The target was a phosphohydrolase, with the sequence: MIILNSGESHHFCQPFDADIDTIAFALSHINRYTGHVGQYSVAQHCVLVAEQLPDELKLSGLLHDAPEAYIGDVSKPLKNLLPDYQKIEQWYHEQIDTLFDVDTEHHAIKEADLRMLITEASAFNLPLDEFPNAAPYDIDFEPWPPEVARLKFLECFNLYFDL

The starting nanobody, numbered sequentially rather than by an antibody scheme, was: EVQLVESGGGVVQPGGSLRLSCAASGFTFSIRLMSWVRQAPGKGPEWVSAILNDGSLTYYADSVKGRFTISRDNSKNTLYLQMNSLRPEDTALYYCAKDDLSLSLSGLIISSQGTLVTVSS

Predicted complex (target, then binder):
């Protein structure tokens, strides 16, 4: 088990009540790319992805990496070597989808996530020929501090809740 | 049309206090994150503070923590910044900003004028 920032004990793969404040806190303190681009949070990534989606998918897009608040952020190449982790991650997607009435694995979100990956790789000057071939978004961003990412994630949640 | 009107700036001595106000209209204030941003002469804009729609969570730049307090009154569509223990480096034009999910600080300034705070001995 792990202890959440709320103080609650979390037992993996057992029924739980998701708390958006706990999710926002965790995602804003997890850095993407296994930390190799410095401070760039999963929470900011989620906000950027959600902004690219139509209104009916914005909440689903915002929450698409919510499972990582419980199981951490594992890169896709490593995840492909870990079938048990993939089963666990799938279970968390199902719980998030049920608890928030969303579809975190919608194909449009997967497409937006891929395009955002290329956009981020370009902004961080990573070698793009090592990444899947997708069109980047025409956006300009800078990494946010964790506290700002947390606030913007929560604002997006509040704005998108009834879309 | 979104309108943000700042007031309460002025000239104070170091150690003094000011309270800034921002009257908001043209959007649903009670559901939006609101921010104070400042721009000192010859410098780029800086996030000073932010507050979630219900006031439950706040952000402060390290340079102002413990001295400034952000608050909001959703019944009056008004954002506030209480500035205590003012220092010369707090001299700046202060803007109220609606967070329209801009990806950069320069995209958050939607006020026409701001309110000037001058801290001088």
């Amino acid at each position: 088990m792990i202890i959440l920032n709320s103080g609650e004990s979390h037992h993996f793969c057992q029924p739980f009540d998701a708390d958006i404040d706990t999710i926002a806190f965790a995602l804003s303190h997890i850095n993407r790319y296994t930390g190799h681009v410095g401070q760039y949070s999963v929470a900011q990534h989620c906000v950027l992805v959600a902004e690219q989606l139509p209104d009916e998918l914005k909440l689903s897009g915002l929450l698409h990496d919510a499972p990582e608040a419980y199981i951490g952020d594992v890169s896709k190449p490593l995840k492909n070597l870990l079938p048990d982790y993939q089963k666990i991650e799938q279970w968390y997607h199902e719980q998030i989808d049920t608890l928030f009435d969303v579809d975190t694995e919608h194909h449009a979100i997967k497409e937006a996530d891929l395009r955002m990956l290329i956009t981020e790789a370009s902004a961080f000057n990573l070698p793009l020929d090592e990444f899947p071939n997708a069109a980047p978004y025409d956006i300009d961003f800078e990494p946010w501090p964790p506290e700002v990412a947390r606030l913007k994630f929560l604002e997006c949640f509040n704005l998108y809740f009834d879309l | 049309e979104v309108q943000l009107v700042e007031s309460g700036g002025g000239v104070v001595q170091p150690g003094g206090s000011l309270r800034l106000s921002c009257a908001a209209s043209g959007f649903t204030f009670s559901i939006r994150l609101m921010s104070w941003v400042r721009q000192a002469p010859g410098k780029g804009p800086e996030w000073v503070s932010a507050i979630l729609n219900d006031g439950s969570l706040t952000y402060y730049a390290d340079s102002v923590k413990g001295r400034f307090t952000i608050s909001r009154d959703n019944s009056k569509n008004t954002l506030y910044l209480q500035m205590n223990s003012l220092r010369p480096e707090d001299t700046a034009l202060y803007y109220c900003a609606k967070d329209d999910l801009s990806l950069s600080l320069s995209g958050l300034i939607i006020s026409s004028q701001g309110t000037l705070v001058t801290v001088s001995s």

All structures and effects on binding were computed, not measured, and reflect how a predictive model judged each interface.

The first substitution, Leu33Arg, was predicted to disfavor complex formation relative to the starting design, which served as the initial reference. It placed a long, positively charged side chain at a hydrophobic position in the binder's first hypervariable loop. Neither design could be positioned reliably on the target, so no contact could account for the difference.

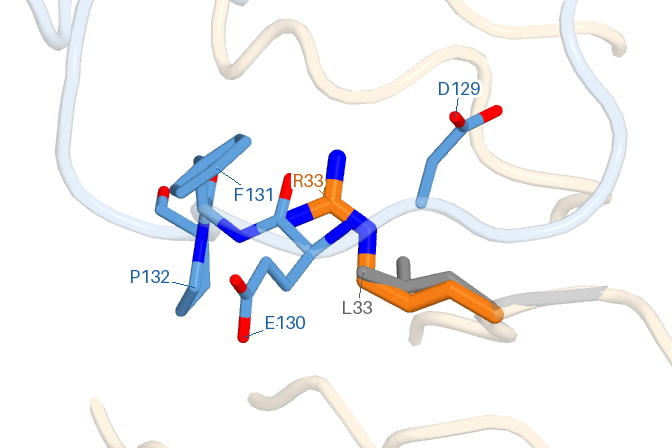
Leu33Arg is shown near target Asp129, Glu130, Phe131 and Pro132, with the earlier binder laid onto the new pose, the old side chain gray, the new one orange and target residues blue. Only one of the repeated predictions is pictured each time, with dashes for its possible hydrogen bonds; some don't hold up in repeat predictions, and the text doesn't count them.

For Leu105Tyr, in the binder's third hypervariable loop, predicted binding was lower than for the reference. Tyrosine brought a larger, aromatic side chain with a polar tip, but the arrangement of the complex remained uncertain and offered no explanation.

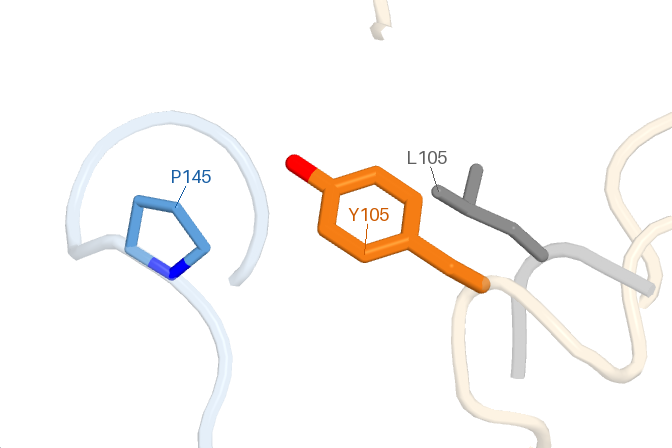
Leu105Tyr is shown with target Pro145.

In terms of modelled binding, Arg32Gly made the binder inferior to the reference. Glycine removed a positive charge from the first loop and allowed the backbone more freedom. Either might have mattered, although there was no dependable pose in which to check.

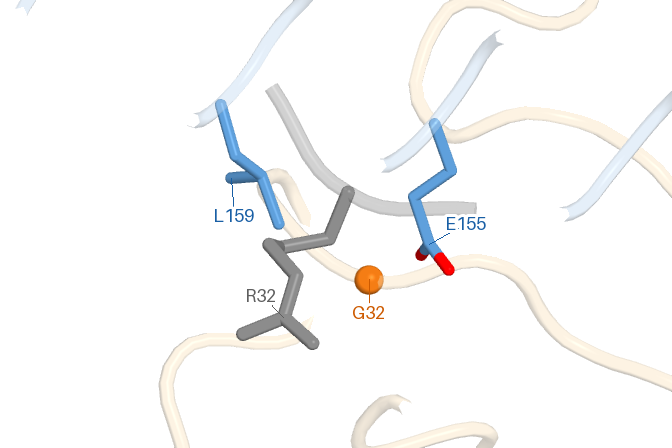
Arg32Gly is shown with target Glu155 and Leu159.

Introducing Tyr59Phe, just beyond the binder's second hypervariable loop, decreased its predicted affinity. The ring was retained and only the hydroxyl removed, which suggested some value in that group, but neither design docked clearly enough to reveal a partner for it.

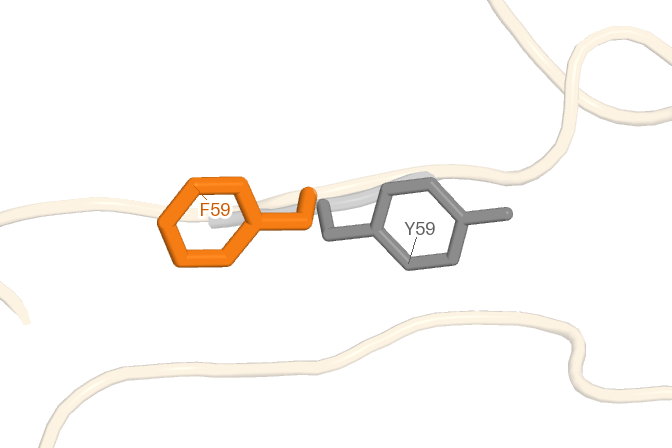
Tyr59Phe is shown with the earlier binder laid onto the new pose and no target residue close enough to draw.

Computed binding deteriorated after Ile31Lys. A branched hydrophobic residue in the binder's first loop became flexible and charged, and the binding mode stayed unresolved, as did the cause of the decline.

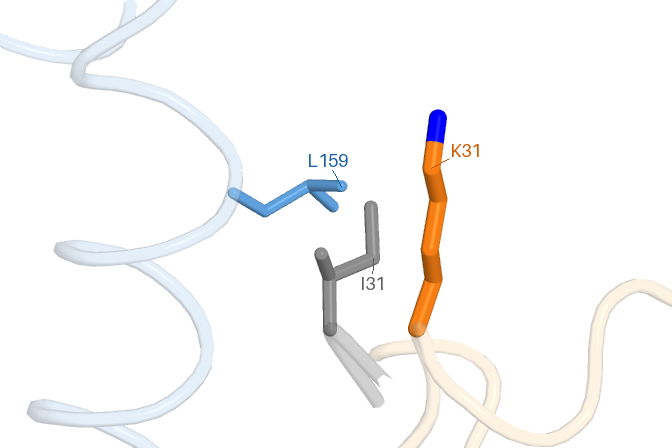
Ile31Lys is shown with target Leu159.

Leu33His was expected to disfavor complex formation, again without a trustworthy pose. Since histidine and arginine are both more polar than leucine and both fared worse, a preference for a hydrophobic side chain at binder position 33 was a reasonable inference.

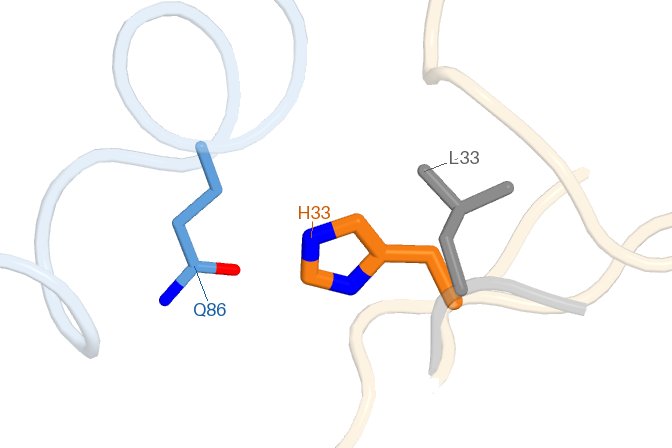
Leu33His is shown near target Gln86, with the earlier binder superimposed on the new pose.

For Tyr59Met, modelled binding was lower. Methionine offered a flexible hydrophobic chain with neither ring nor hydroxyl. No contacts could be assigned with confidence, but together with the phenylalanine variant it suggested that hydrophobicity alone did not replace this tyrosine.

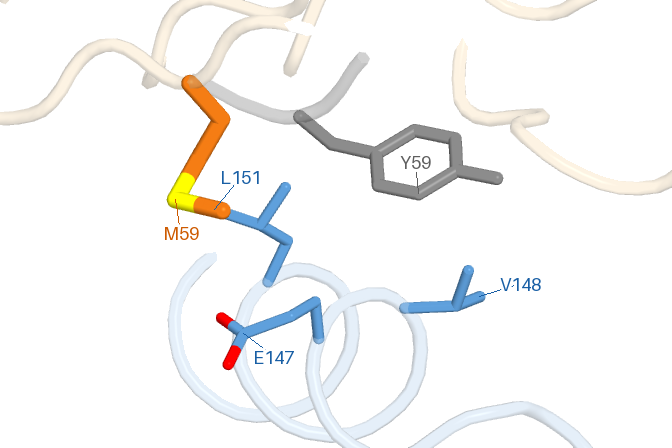
Tyr59Met is shown with target Glu147, Val148 and Leu151.

In terms of predicted binding, Ser104Asp left the binder inferior to the reference, which was still the starting design. A small hydroxyl in the third loop gave way to a negatively charged carboxylate. With the placement of both designs in doubt, the loss could not be traced to a particular target residue.

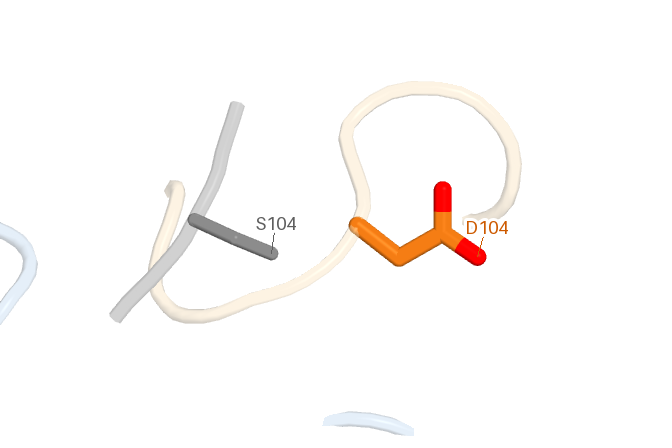
Ser104Asp is shown with the earlier binder laid onto the new pose and no target residue within drawing range.

Introducing Leu103Lys into the third loop greatly increased predicted affinity, and this variant became the reference. The binder now adopted a well-defined pose, yet its Lys103 made only a glancing contact with target Asp140. A positive charge may have suited the acidic target loop carrying Asp140 and Glu142, or losing the leucine may have changed how the binder's loop was arranged. The direct contact was too slight to explain so large a gain.

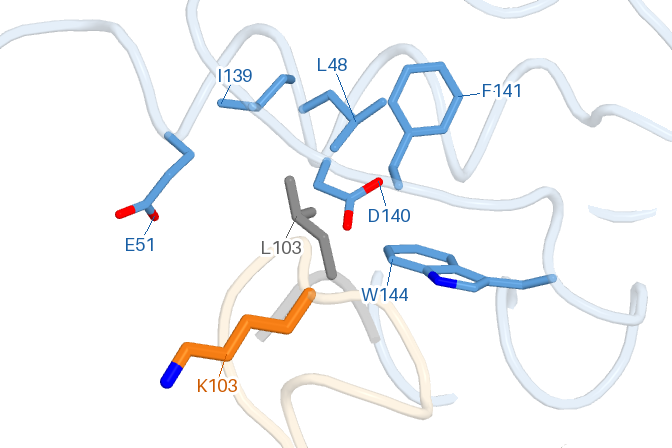
Leu103Lys is shown with target Leu48, Glu51, Ile139, Asp140, Phe141 and Trp144.

After Asp100Ala was added to the Lys103 reference, computed binding deteriorated sharply. Binder Asp100 had only grazed target Lys152, but with alanine the complex no longer had a reliable arrangement. That marginal contact hardly accounted for the result. The carboxylate may instead have helped shape the third loop or provided a longer-range attraction to the lysine.

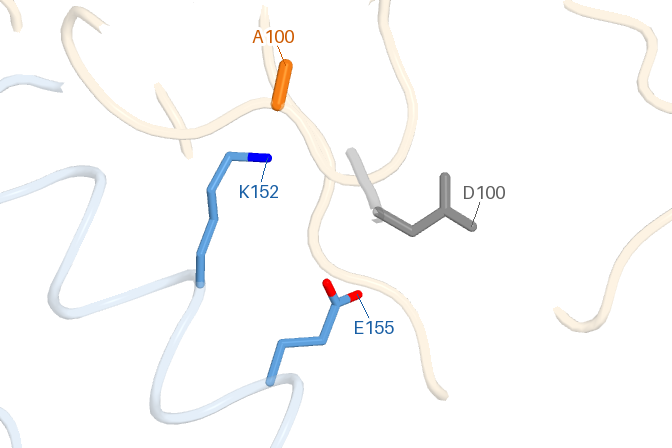
Asp100Ala is shown with target Lys152 and Glu155, with the variant laid onto the earlier design's pose.

Leu105Asn was predicted to disfavor complex formation strongly. Binder Leu105 had rested against target Glu142, whereas asparagine merely brushed target Asp140. Elsewhere, binder Trp47 lost its packing against target Pro145, and binder Ser104 lost a hydrogen bond to target Asp140. Leucine can cover the aliphatic part of a glutamate side chain, and replacing it with a polar amide appeared to disturb the seating of the wider interface.

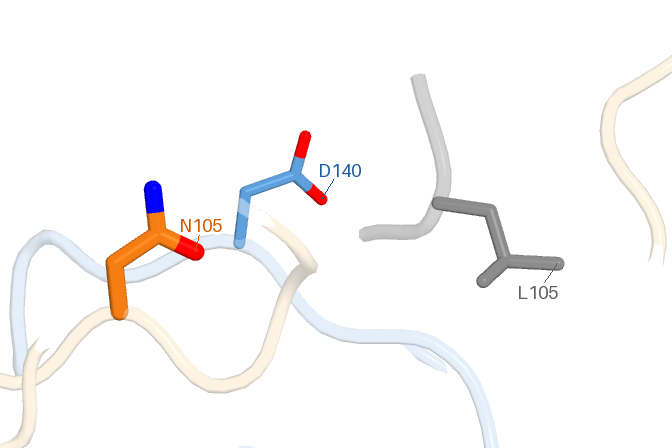
Leu105Asn is shown near target Asp140, with the earlier binder superimposed on the new pose.

For Tyr59Gly, predicted binding was far lower. In the reference, binder Tyr59 lay against Glu147 and Val148 on a target helix, and removing its side chain left no well-defined pose. The ring probably supplied a broad surface against that helix, although the earlier phenylalanine result suggested that the hydroxyl also contributed.

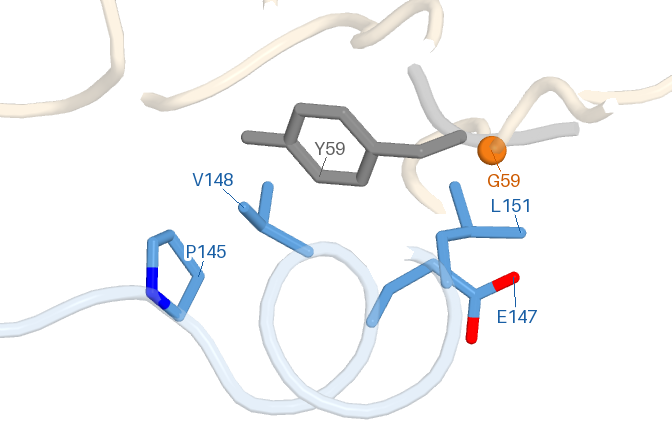
Tyr59Gly is shown with target Pro145, Glu147, Val148 and Leu151.

In terms of computed binding, Leu105Gly made the binder inferior to the reference. Packing against target Glu142 disappeared, glycine formed no consistent contact of its own, and binder Ser104 again lost a hydrogen bond to target Asp140. Tyrosine, asparagine and glycine had each fallen short of leucine, pointing to a preference for a medium-sized aliphatic side chain. The penalty was smaller than with asparagine, perhaps because binder Trp47 kept its contact with target Pro145.

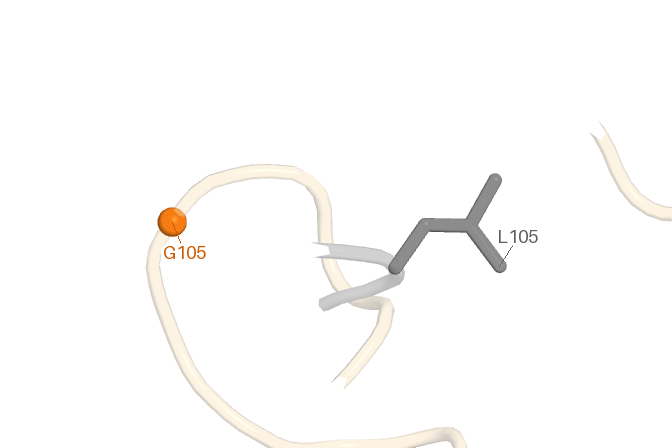
Leu105Gly is shown with the earlier binder laid onto the new pose and no target residue near enough to draw.

Introducing Leu101Tyr greatly increased the binder's predicted affinity, and the variant carrying both Tyr101 and Lys103 became the reference. Leucine at this third-loop position had packed only against target Glu51. Tyrosine kept that contact, extended it to target Val47, Trp144, Lys152 and Cys156, and formed a hydrogen bond with target Glu155. Binder Leu52 also gained packing against target Leu151. The larger ring seemed to fill a recess between two helical segments and the loop tryptophan, where its flat faces could meet nonpolar atoms and its hydroxyl could reach an acidic partner.

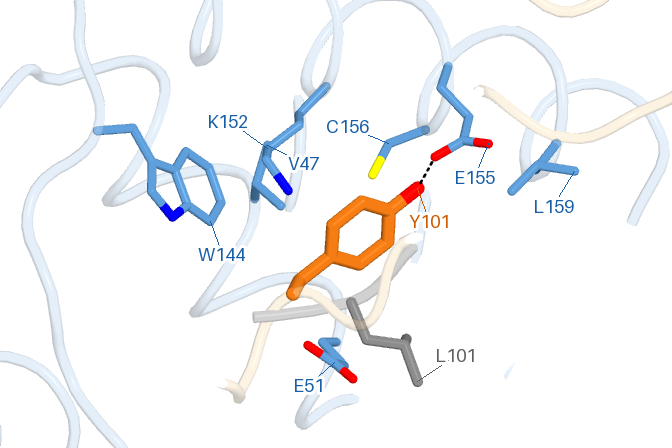
Leu101Tyr is shown with target Val47, Glu51, Trp144, Lys152, Glu155, Cys156 and Leu159.

Modelled binding deteriorated markedly after Tyr101Arg. Arginine still reached target Val47, Trp144 and Cys156, but gave up the packing against Glu51 and Lys152 and the hydrogen bond to Glu155. The contact between binder Leu52 and target Leu151 was also lost. Although two target glutamates bordered the site, no salt bridge formed, suggesting that aromatic shape and a well-placed hydroxyl counted for more here than length or positive charge.

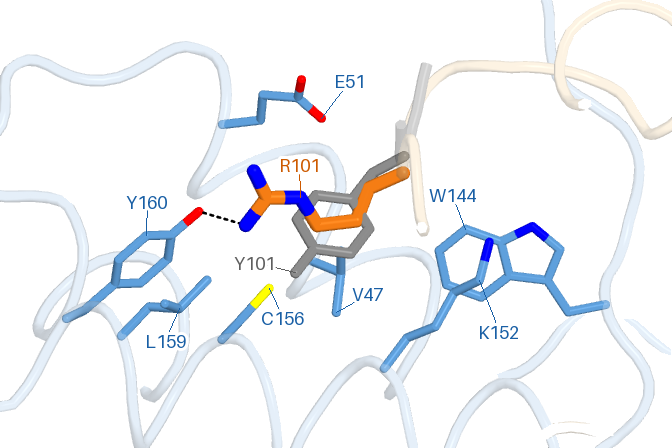
Tyr101Arg is shown with target Val47, Glu51, Trp144, Lys152, Cys156, Leu159 and Tyr160.

Ser104Asn was expected to disfavor complex formation relative to the reference. Binder Ser104 had hydrogen bonded to target Asp140 through both its backbone and its side chain, while lying against target Glu142. Asparagine preserved that packing and the bond between the two backbones, but lost the other bonds to Asp140, and binder Leu52 no longer packed against target Leu154. As aspartate had also fared worse here, the compact hydroxyl of serine probably allowed a closer fit to the target loop than either larger side chain.

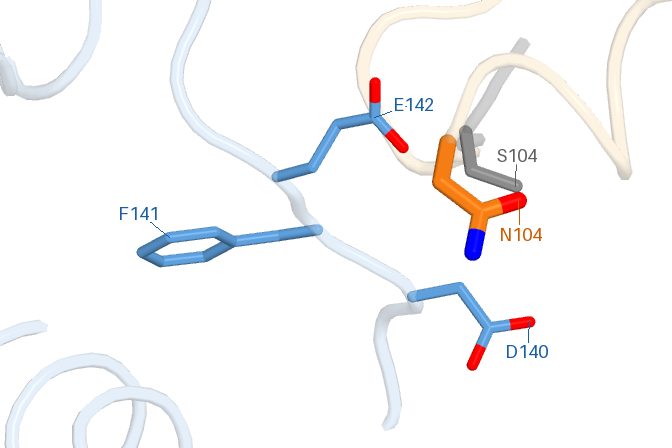
Ser104Asn is shown with target Asp140, Phe141 and Glu142.

The best design overall therefore carried Leu101Tyr and Leu103Lys. It was predicted to bind far better than the starting nanobody, with a confidently modelled interface, and its sequence was: EVQLVESGGGVVQPGGSLRLSCAASGFTFSIRLMSWVRQAPGKGPEWVSAILNDGSLTYYADSVKGRFTISRDNSKNTLYLQMNSLRPEDTALYYCAKDDYSKSLSGLIISSQGTLVTVSS

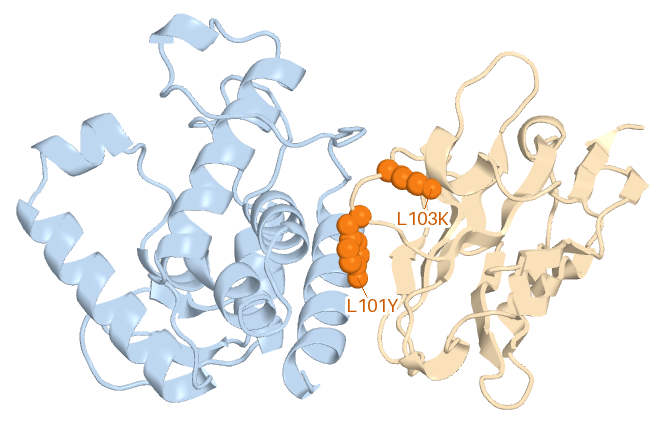
The whole final complex is shown with the target pale blue, the binder pale orange and the side chains introduced by Leu101Tyr and Leu103Lys as orange spheres.

Taken together, the predictions favored a binder that engaged both the target helix running from Glu147 to Tyr160 and the loop preceding it. Binder position 101 was best served by tyrosine, which combined extensive packing with a hydrogen bond to target Glu155. Position 103 favored lysine over leucine, for reasons its contacts did not establish. On either side of it, binder Ser102 and Ser104 paired their backbones with target Asp140 and made further hydrogen bonds to target Glu51 and Asp140, respectively. Position 105 favored leucine, whose backbone bonded to target Glu142 in the final model.

Along the helix, the favored surface was largely aliphatic and aromatic. Binder Leu33, Leu52 and Leu57 gathered around target Leu151, binder Trp47 and Tyr59 covered the region around target Val148, and binder Ile31 met target Leu159. Salt bridges joined binder Arg32 to target Glu155 and binder Asp99 to target Lys152. The roles of binder Trp47, Leu52, Leu57, Asp99 and Ser102 rested on modelled contacts alone, as none was varied.

The predictions argued against the charged or polar replacements tried at binder positions 31 and 33, removal of the Arg32 side chain, and every alternative tried for Tyr59 and Leu105. They also disfavored arginine at 101 and larger polar residues at 104. Aspartate was preferred to alanine at 100 despite lying near the like charge of target Glu51 in the final model, a reminder that a residue with little direct contact was not necessarily dispensable.